# Nanobody edits against a restriction alleviation protein

The target is a restriction alleviation protein, with this sequence: MTKLKPCPFCGNKEVILMSCAICDGYIYCDGCGFETKRYWDDLKDHKVVKSWQEKAIAAWNRRDGE

Its binding site consists mostly of loops, with small contributions from a strand and a helix.

The starting binder is a 119-residue nanobody (VHH): QVQLVESGGGLVQAGGTLKLSCAASGSTDSINGMAWYRQAPGKQRELVASINYRGRTYYADSVKGRFTISKDNAENTLYLRMNSLKPEDTAVYYCKAISFDDYGMYSYWGQGTQVTVSS

Predicted structure:
Amino acid sequence: MTKLKPCPFCGNKEVILMSCAICDGYIYCDGCGFETKRYWDDLKDHKVVKSWQEKAIAAWNRRDGE
Amino acid sequence: QVQLVESGGGLVQAGGTLKLSCAASGSTDSINGMAWYRQAPGKQRELVASINYRGRTYYADSVKGRFTISKDNAENTLYLRMNSLKPEDTAVYYCKAISFDDYGMYSYWGQGTQVTVSS
């Protein structure tokens, strides 16, 4: 699993994947409380083809069009 | 695309009060959080206060109890009310916004507004 970049507000490295339910979640900064939008699993034929974790990590780490 | 314009800075005596504004325009519905930063001469820019899309606030230890961050969602305007100002609060204050989409994180900065606190 790719490491999460520091929080874009406070620079805190304590950044956490937070599950909401079995199929969705978000990234949360333990330093200043900043959090992303919710991300959901992509499904096809009742199987996960892309996890919410993969989506959230990619968005969090892609800064300003990387 | 988000544009940020700060205002409300100025010269004030120690112990005084100022209220900064940051007007946001453009694609403001996508903003997940906003913050105030400041940069004093010869120092690195530092986080002063932030507010997330659900209204949770954070304050640097140096300003807790003196500064209040707030946001008017109807006017898309971020505020910083600064009470009990000290000479060490002298800095250029910058507004920052962060938005997310499914593909990335985008940050936007204002031009800054000068706050000068005289002893």
């Amino acid at each position: 699993m790719t490491k999460l970049k520091p929080c874009p507000f406070c620079g805190n490295k304590e950044v956490i994947l937070m599950s909401c339910a079995i199929c969705d979640g978000y990234i949360y900064c333990d330093g200043c409380g900043f959090e992303t939008k919710r991300y959901w699993d992509d499904l096809k034929d009742h199987k996960v083809v892309k996890s919410w974790q993969e989506k959230a990590i990619a968005a969090w780490n892609r800064r300003d069009g990387e | 695309q988000v544009q940020l314009v700060e205002s409300g800075g100025g010269l004030v005596q120690a112990g005084g009060t100022l209220k900064l504004s940051c007007a946001a325009s453009g694609s403001t519905d996508s903003i997940n959080g906003m913050a105030w930063y400041r940069q004093a001469p010869g120092k690195q820019r530092e986080l002063v206060a932030s507010i997330n899309y659900r209204g949770r606030t954070y304050y640097a230890d140096s300003v807790k109890g003196r500064f209040t961050i707030s946001k008017d969602n109807a006017e898309n305007t971020l505020y910083l009310r600064m009470n009990s100002l000290k000479p060490e609060d002298t800095a250029v204050y910058y507004c920052k916004a962060i938005s997310f989409d499914d593909y990335g994180m985008y940050s936007y900065w204002g031009q800054g507004t000068q706050v000068t606190v005289s002893s």

Numbering runs sequentially along each chain and follows no antibody scheme. The site spans target Pro8 to Cys10, a stretch from Tyr28 to Tyr39, and Ala59 to Gly65. All structures here are model-generated, and every binding effect is predicted from them rather than measured. Each trial edits the current lead, the best design so far.

## Trial 1: Tyr53His

Relative to the starting design, Tyr53His strengthens the predicted interaction. This CDR2 position rests against target Glu35 with either side chain. The smaller, more polar histidine may suit an acidic neighbour, but the unchanged contact does not explain the gain. His53 is carried forward.

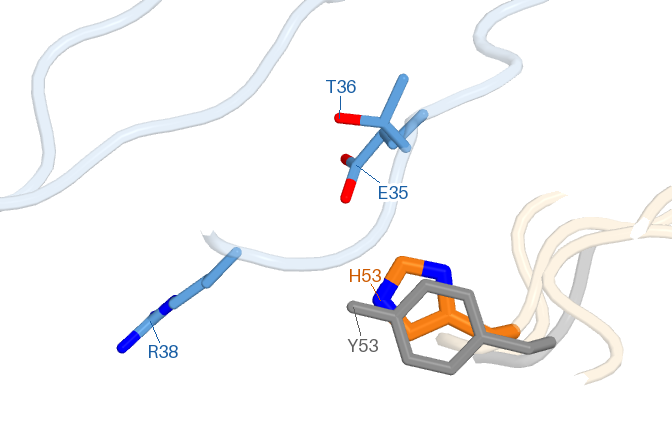
Tyr53His beside target Glu35, Thr36 and Arg38, with the old side chain gray, the new one orange and target residues blue. The close-ups each come from a single predicted structure, whose polar contacts are dashed; only those that persist from model to model count as bonds in the text.

## Trial 2: Asn32Glu

With Asn32Glu on the binder, predicted binding is down against the current lead. In CDR1, Asn32 lies against target Phe34, and glutamate keeps that contact while reaching target Lys37. Elsewhere, binder Arg54 loses its packing with target Glu35, binder Phe100 leaves target Lys37, and the backbone of binder Asp101 loses its hydrogen bond to target Tyr39. These losses may outweigh the benefit of placing an acid near a lysine. Asn32 stays.

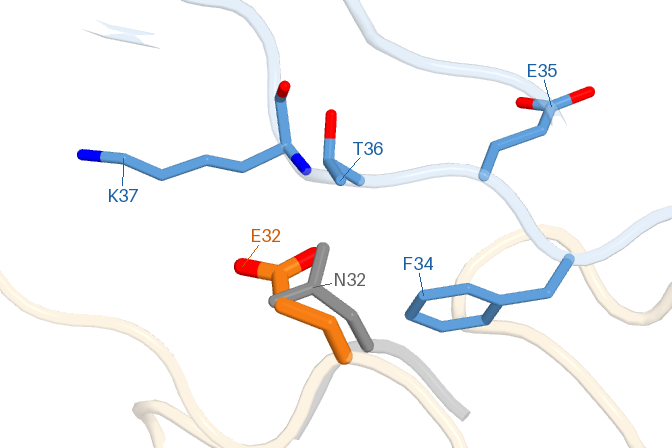
Asn32Glu with target Phe34 through Lys37.

## Trial 3: His53Ser

In silico, His53Ser should leave affinity about the same. Histidine sits against target Glu35, which the short serine only grazes. That packing therefore seems to contribute little in this lead, which keeps His53.

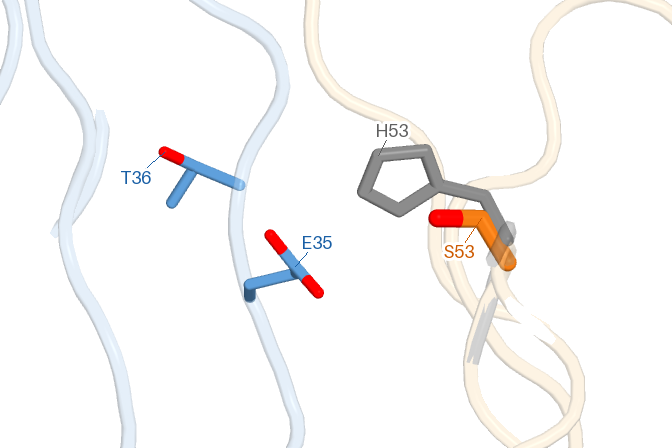
His53Ser beside target Glu35 and Thr36.

## Trial 4: Tyr58Phe

The Tyr58Phe binder is predicted to bind much like the current lead. The CDR2 tyrosine contacts target Cys32, and phenylalanine touches both Cys32 and neighbouring Gly31. The ring appears sufficient for this contact without its hydroxyl. The edit is not adopted.

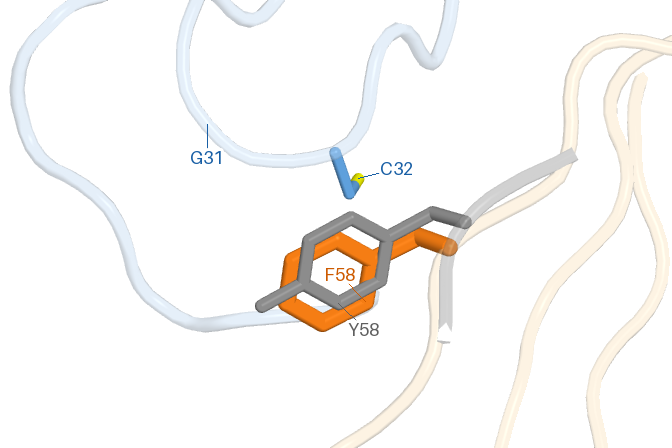
Tyr58Phe beside target Gly31 and Cys32.

## Trial 5: Lys96Phe

Compared with the current lead, Lys96Phe weakens the modelled interaction. At the start of CDR3, Lys96 lies against target Phe9 and donates a hydrogen bond to the backbone of target Pro8. Phenylalanine preserves the packing but has no side-chain donor. Binder Ser50 gains contact with target Phe9 and binder Ser107 gains a hydrogen bond to target Asp64, apparently without making up the loss. Lys96 stays.

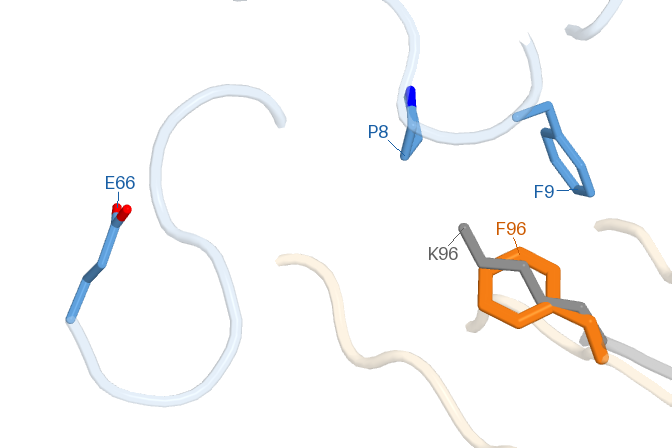
Lys96Phe with target Pro8, Phe9 and Glu66.

## Trial 6: Phe100Ile

Phe100Ile on the binder brings predicted binding up. The CDR3 phenylalanine touches target Phe34, Thr36, Lys37 and Trp60, whereas isoleucine reaches only Phe34 and Thr36. A hydrogen bond from binder Tyr37 to the backbone of target Pro8 also disappears. A compact, branched side chain may fit more comfortably here, although the contacts alone do not account for the improvement. Ile100 joins His53 in the current lead.

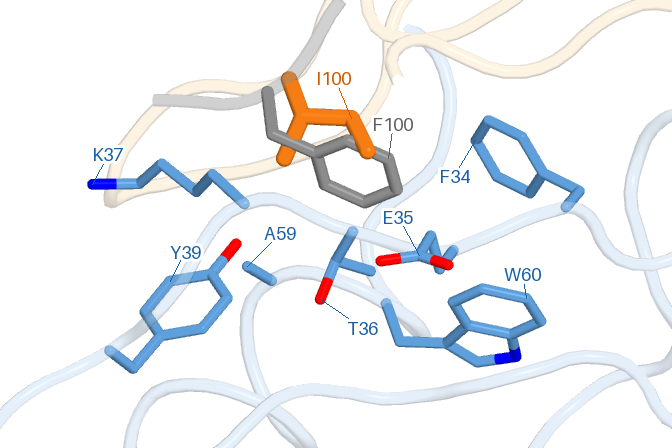
Phe100Ile among target residues including Phe34, Thr36, Lys37 and Trp60.

## Trial 7: Asn32Glu

In silico, Asn32Glu should raise the affinity of the current lead. Glutamate retains the asparagine's contact with target Phe34, lies against target Lys37 and now also hydrogen-bonds to that lysine's backbone. Binder His53 gains contact with target Thr36 and Lys37. In exchange, binder Asn52 loses its hydrogen bond to the backbone of target Gly33, and binder Ile98 and Ile100 leave target Phe34.

The same edit is unfavourable in trial 2, and the two backgrounds differ only by Phe100Ile. Removing the ring from beside target Lys37 plausibly lets glutamate reach the backbone. An edit rejected once can thus deserve another test after its surroundings change. Glu32 is carried forward.

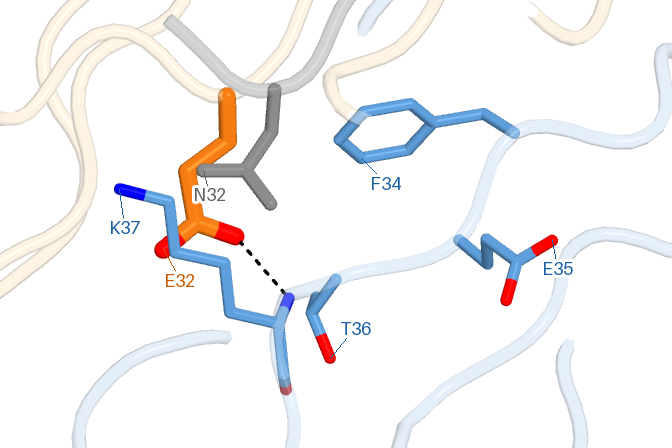
Asn32Glu beside target Phe34, Glu35, Thr36 and Lys37.

## Trial 8: Tyr103Leu

As for Tyr103Leu, the binder is expected to hold the target about as tightly as before. Both the aromatic and the aliphatic side chain only brush target Arg62, suggesting that this CDR3 position is peripheral. Tyr103 stays.

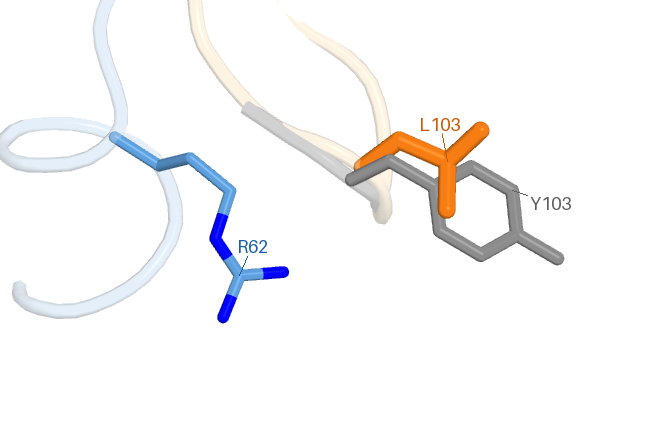
Tyr103Leu near target Arg62.

## Trial 9: Ser107Arg

Relative to the current lead, Ser107Arg makes the predicted interaction weaker. The backbone of this CDR3 serine hydrogen-bonds to target Asp64. Arginine keeps that bond and adds a salt bridge to Asp64, but also presses against the positively charged target Arg63. Repulsion or added bulk may cost more than the salt bridge returns. The edit is dropped.

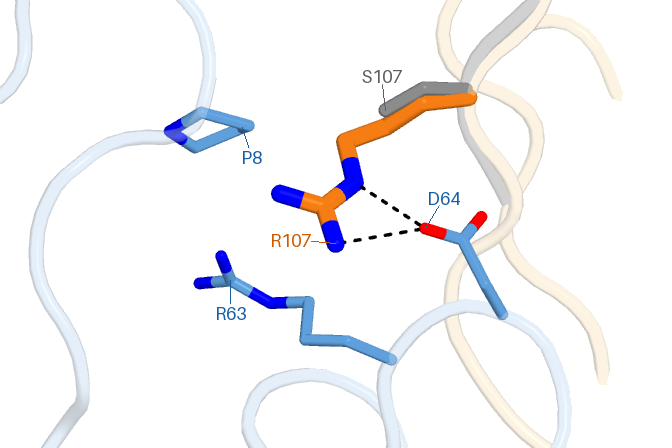
Ser107Arg with target Pro8, Arg63 and Asp64.

## Trial 10: Met105Trp

With Met105Trp, predicted binding falls far below that of the current lead. The CDR3 methionine nestles among target Pro8, Trp60 and Arg63, while its backbone hydrogen-bonds to the backbones of target Ala59, Arg62 and Asp64. The tryptophan variant cannot be placed reliably on the target, so its contacts are unknown. A large, rigid indole probably does not fit where flexible methionine does, and could disrupt the backbone pairing. Met105 stays.

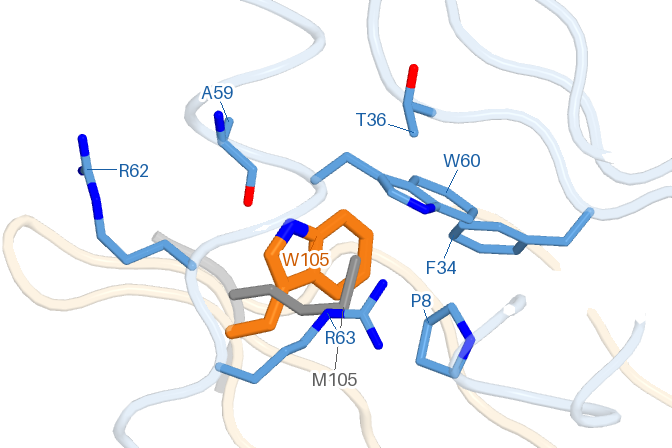
Met105Trp among target residues including Pro8, Ala59, Trp60, Arg62 and Arg63.

## Trial 11: Tyr58Phe

By computation, Tyr58Phe should not appreciably alter affinity. Either ring rests on target Cys32. As in trial 4, the hydroxyl looks dispensable, and the current lead keeps Tyr58.

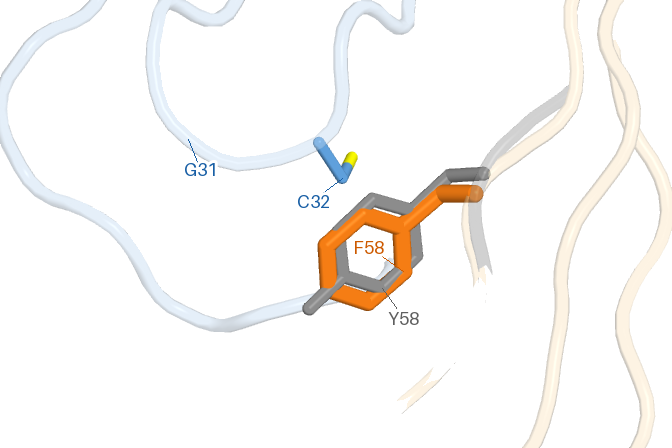
Tyr58Phe with target Gly31 and Cys32.

## Trial 12: Ile100Glu

The Ile100Glu binder is predicted to bind more loosely than the current lead. Isoleucine here touches only target Thr36. Glutamate adds packing with target Lys37 and Tyr39, and hydrogen-bonds to Tyr39 and the Lys37 backbone. Binder Asp102 gains a salt bridge to target Lys37, and binder Asn52 and Ile98 recover their respective contacts with target Gly33 and Phe34.

However, binder Glu32 loses its bond to the target Lys37 backbone, binder Asn52 leaves target Phe34, and binder His53 leaves target Thr36. The two glutamates may compete for the same backbone site, and partly burying a charge may add a penalty. Ile100 stays.

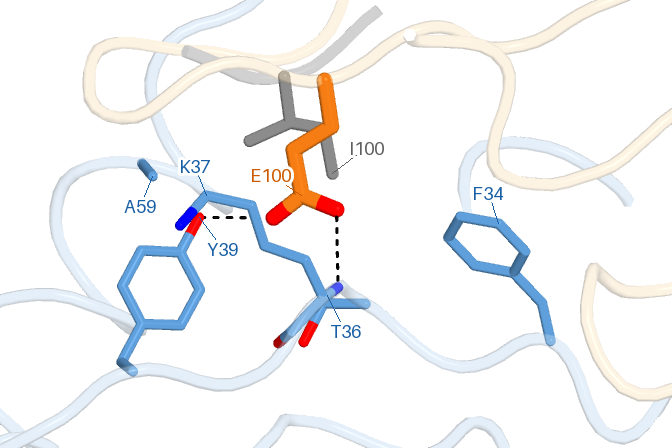
Ile100Glu with target residues including Thr36, Lys37 and Tyr39.

## Trial 13: Arg54Phe

Against the current lead, Arg54Phe gives a weaker computed interaction. Both side chains at this CDR2 position contact target Glu35, so packing does not distinguish them. Arginine forms a salt bridge with that glutamate in the starting design, and its charge may still help at longer range in a way that a nonpolar ring cannot. Arg54 is retained.

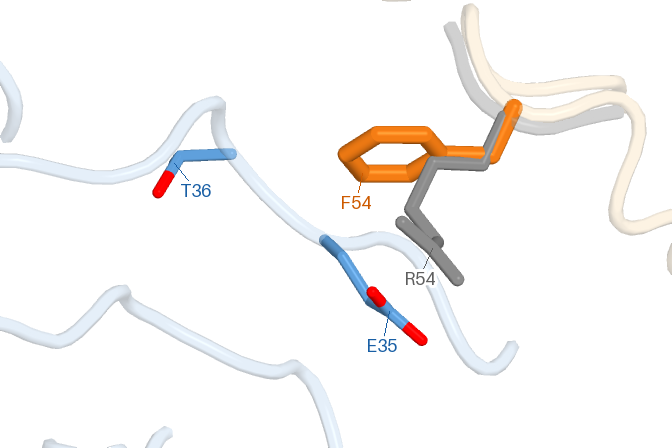
Arg54Phe beside target Glu35 and Thr36.

## Trial 14: Ser107Asn

Ser107Asn on the binder sends predicted binding sharply down. The backbone hydrogen bond to target Asp64 disappears, and asparagine makes only glancing contact with target Pro8. Because a side-chain edit removes a backbone bond, this part of CDR3 has probably shifted. Ser107 stays.

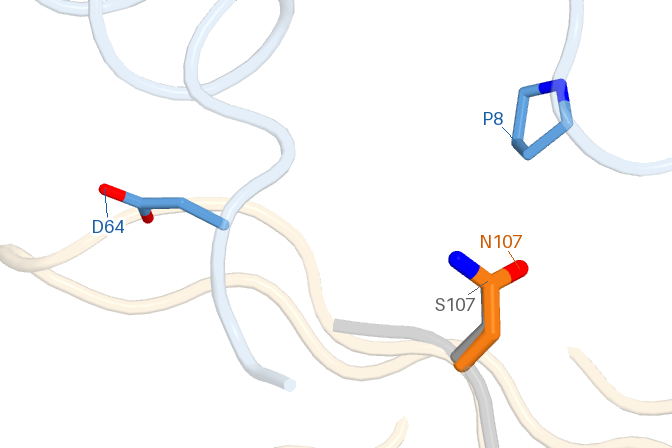
Ser107Asn with target Pro8 and Asp64.

## Trial 15: Lys96Leu

In silico, Lys96Leu should lower affinity greatly. Leucine still meets target Phe9 but cannot replace the lysine's hydrogen bond to the backbone of target Pro8. Both hydrophobic replacements lose this bond, which points to the lysine's amino group as important. The contacts do not show why leucine is so costly. The edit is discarded.

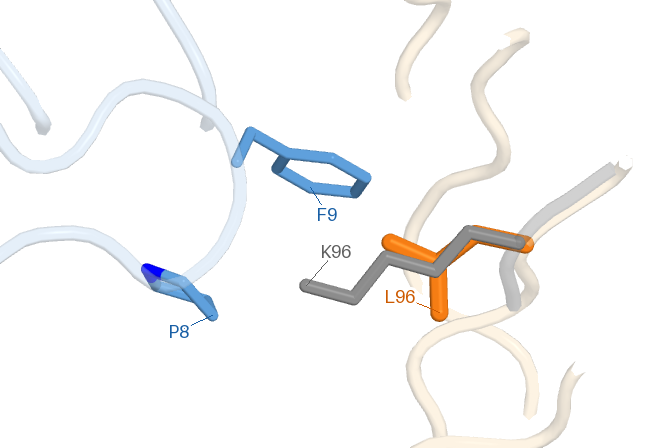
Lys96Leu beside target Pro8 and Phe9.

## Trial 16: Asp101Ser

With Asp101Ser, the binder is expected to bind about as well as the current lead. Either residue at this CDR3 position scarcely reaches target Ala59. Binder Ile100 picks up target Phe34 and binder Tyr106 picks up target Gly65, with no evident benefit. The charge seems unimportant here, and Asp101 stays.

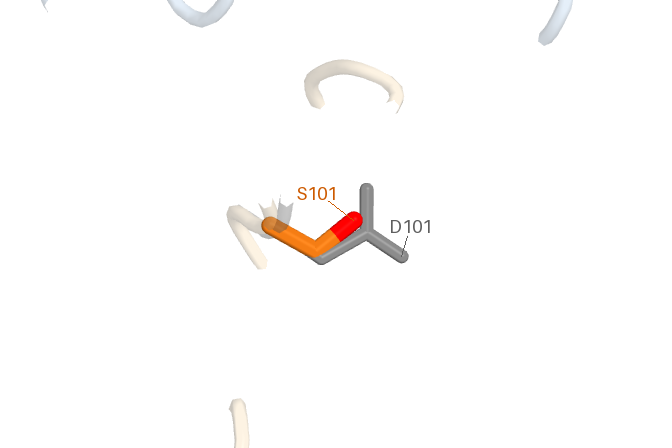
Asp101Ser, with no target residue close enough to be drawn.

## Trial 17: His53Tyr

Relative to the current lead, His53Tyr makes the predicted interaction neither clearly stronger nor weaker. Tyrosine keeps contact with target Thr36 and Lys37, but gives up histidine's packing with target Glu35 and the hydrogen bond to its backbone. The advantage of histidine in trial 1 may therefore depend on the surrounding sequence. His53 stays.

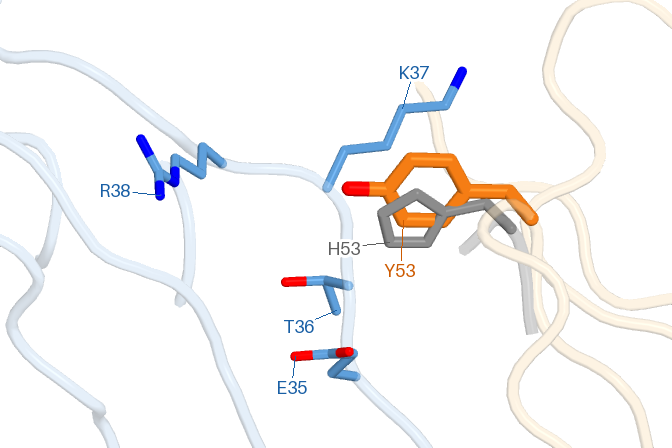
His53Tyr with target Glu35 through Arg38.

## Trial 18: Ser107Met

With Ser107Met on the binder, modelled binding is down. Methionine leans on target Arg63, but the backbone hydrogen bond to target Asp64 is lost. Charged, polar and hydrophobic replacements all fare worse than serine, even arginine, which keeps the bond. Their greater size is the likeliest common cause. Ser107 is retained.

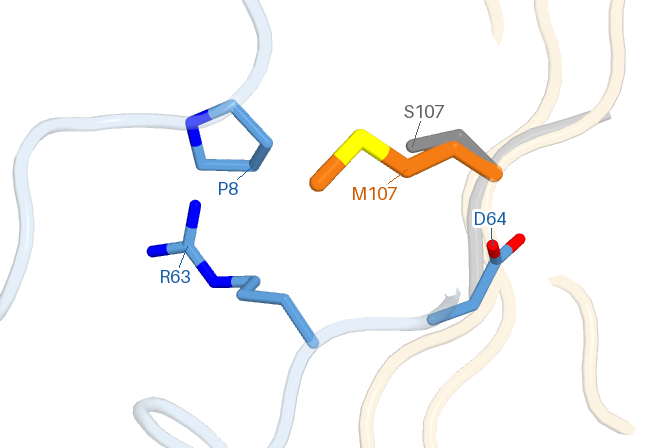
Ser107Met beside target Pro8, Arg63 and Asp64.

## Trial 19: Tyr103Glu

By computation, Tyr103Glu should leave affinity essentially unchanged. Like tyrosine, glutamate only skims target Arg62, and no salt bridge forms despite the opposite charges. The edit is not adopted.

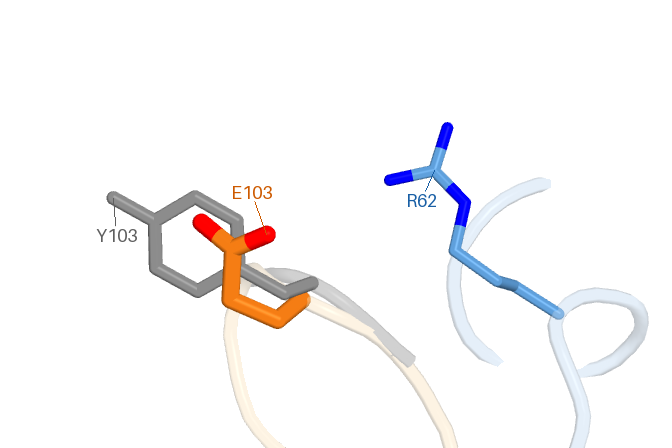
Tyr103Glu near target Arg62.

## The resulting design: Asn32Glu/Tyr53His/Phe100Ile

The best design overall is: QVQLVESGGGLVQAGGTLKLSCAASGSTDSIEGMAWYRQAPGKQRELVASINHRGRTYYADSVKGRFTISKDNAENTLYLRMNSLKPEDTAVYYCKAISIDDYGMYSYWGQGTQVTVSS

It is predicted to bind far better than the starting nanobody, with moderate confidence in the modelled interface.

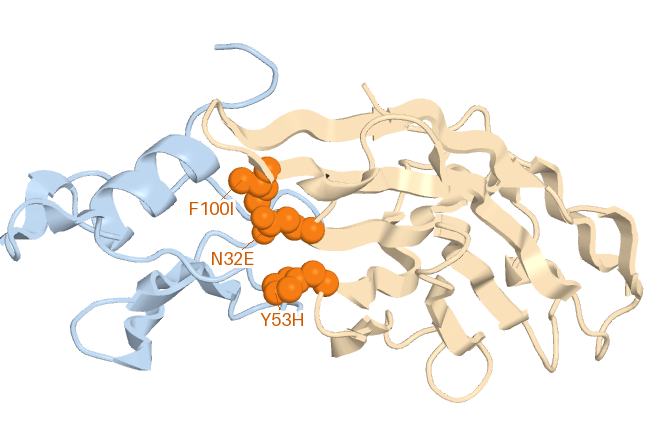
The whole complex, with the target pale blue, the binder pale orange and the Asn32Glu/Tyr53His/Phe100Ile side chains as orange spheres.

## What this target wants from a binder

The predictions favour preserving three CDR3 residues. Binder Lys96 combines packing against target Phe9 with a hydrogen bond to the target Pro8 backbone. Binder Met105 fits a flexible hydrophobic chain among target Pro8, Trp60 and Arg63 while pairing backbone to backbone. Binder Ser107 offers a small side chain and a backbone bond to target Asp64. Framework Tyr37 and Leu47 of the binder also contact target Phe9, but remain untested.

Along target Phe34 to Lys37, the predictions favour a compact hydrophobic isoleucine at binder position 100 and, once that is present, glutamate at 32. They prefer arginine to phenylalanine at binder position 54, beside target Glu35. Binder positions 53, 58, 101 and 103 are more tolerant, although histidine at 53 helps in the starting background and only aromatic rings are tested at 58.

On the binder, the predictions argue against hydrophobic replacements at 96, tryptophan at 105, larger residues at 107, and glutamate at 100 alongside Glu32. Extra contacts alone are a poor guide at this site, so each new one is best weighed against the backbone hydrogen bonds it displaces and the charges it approaches.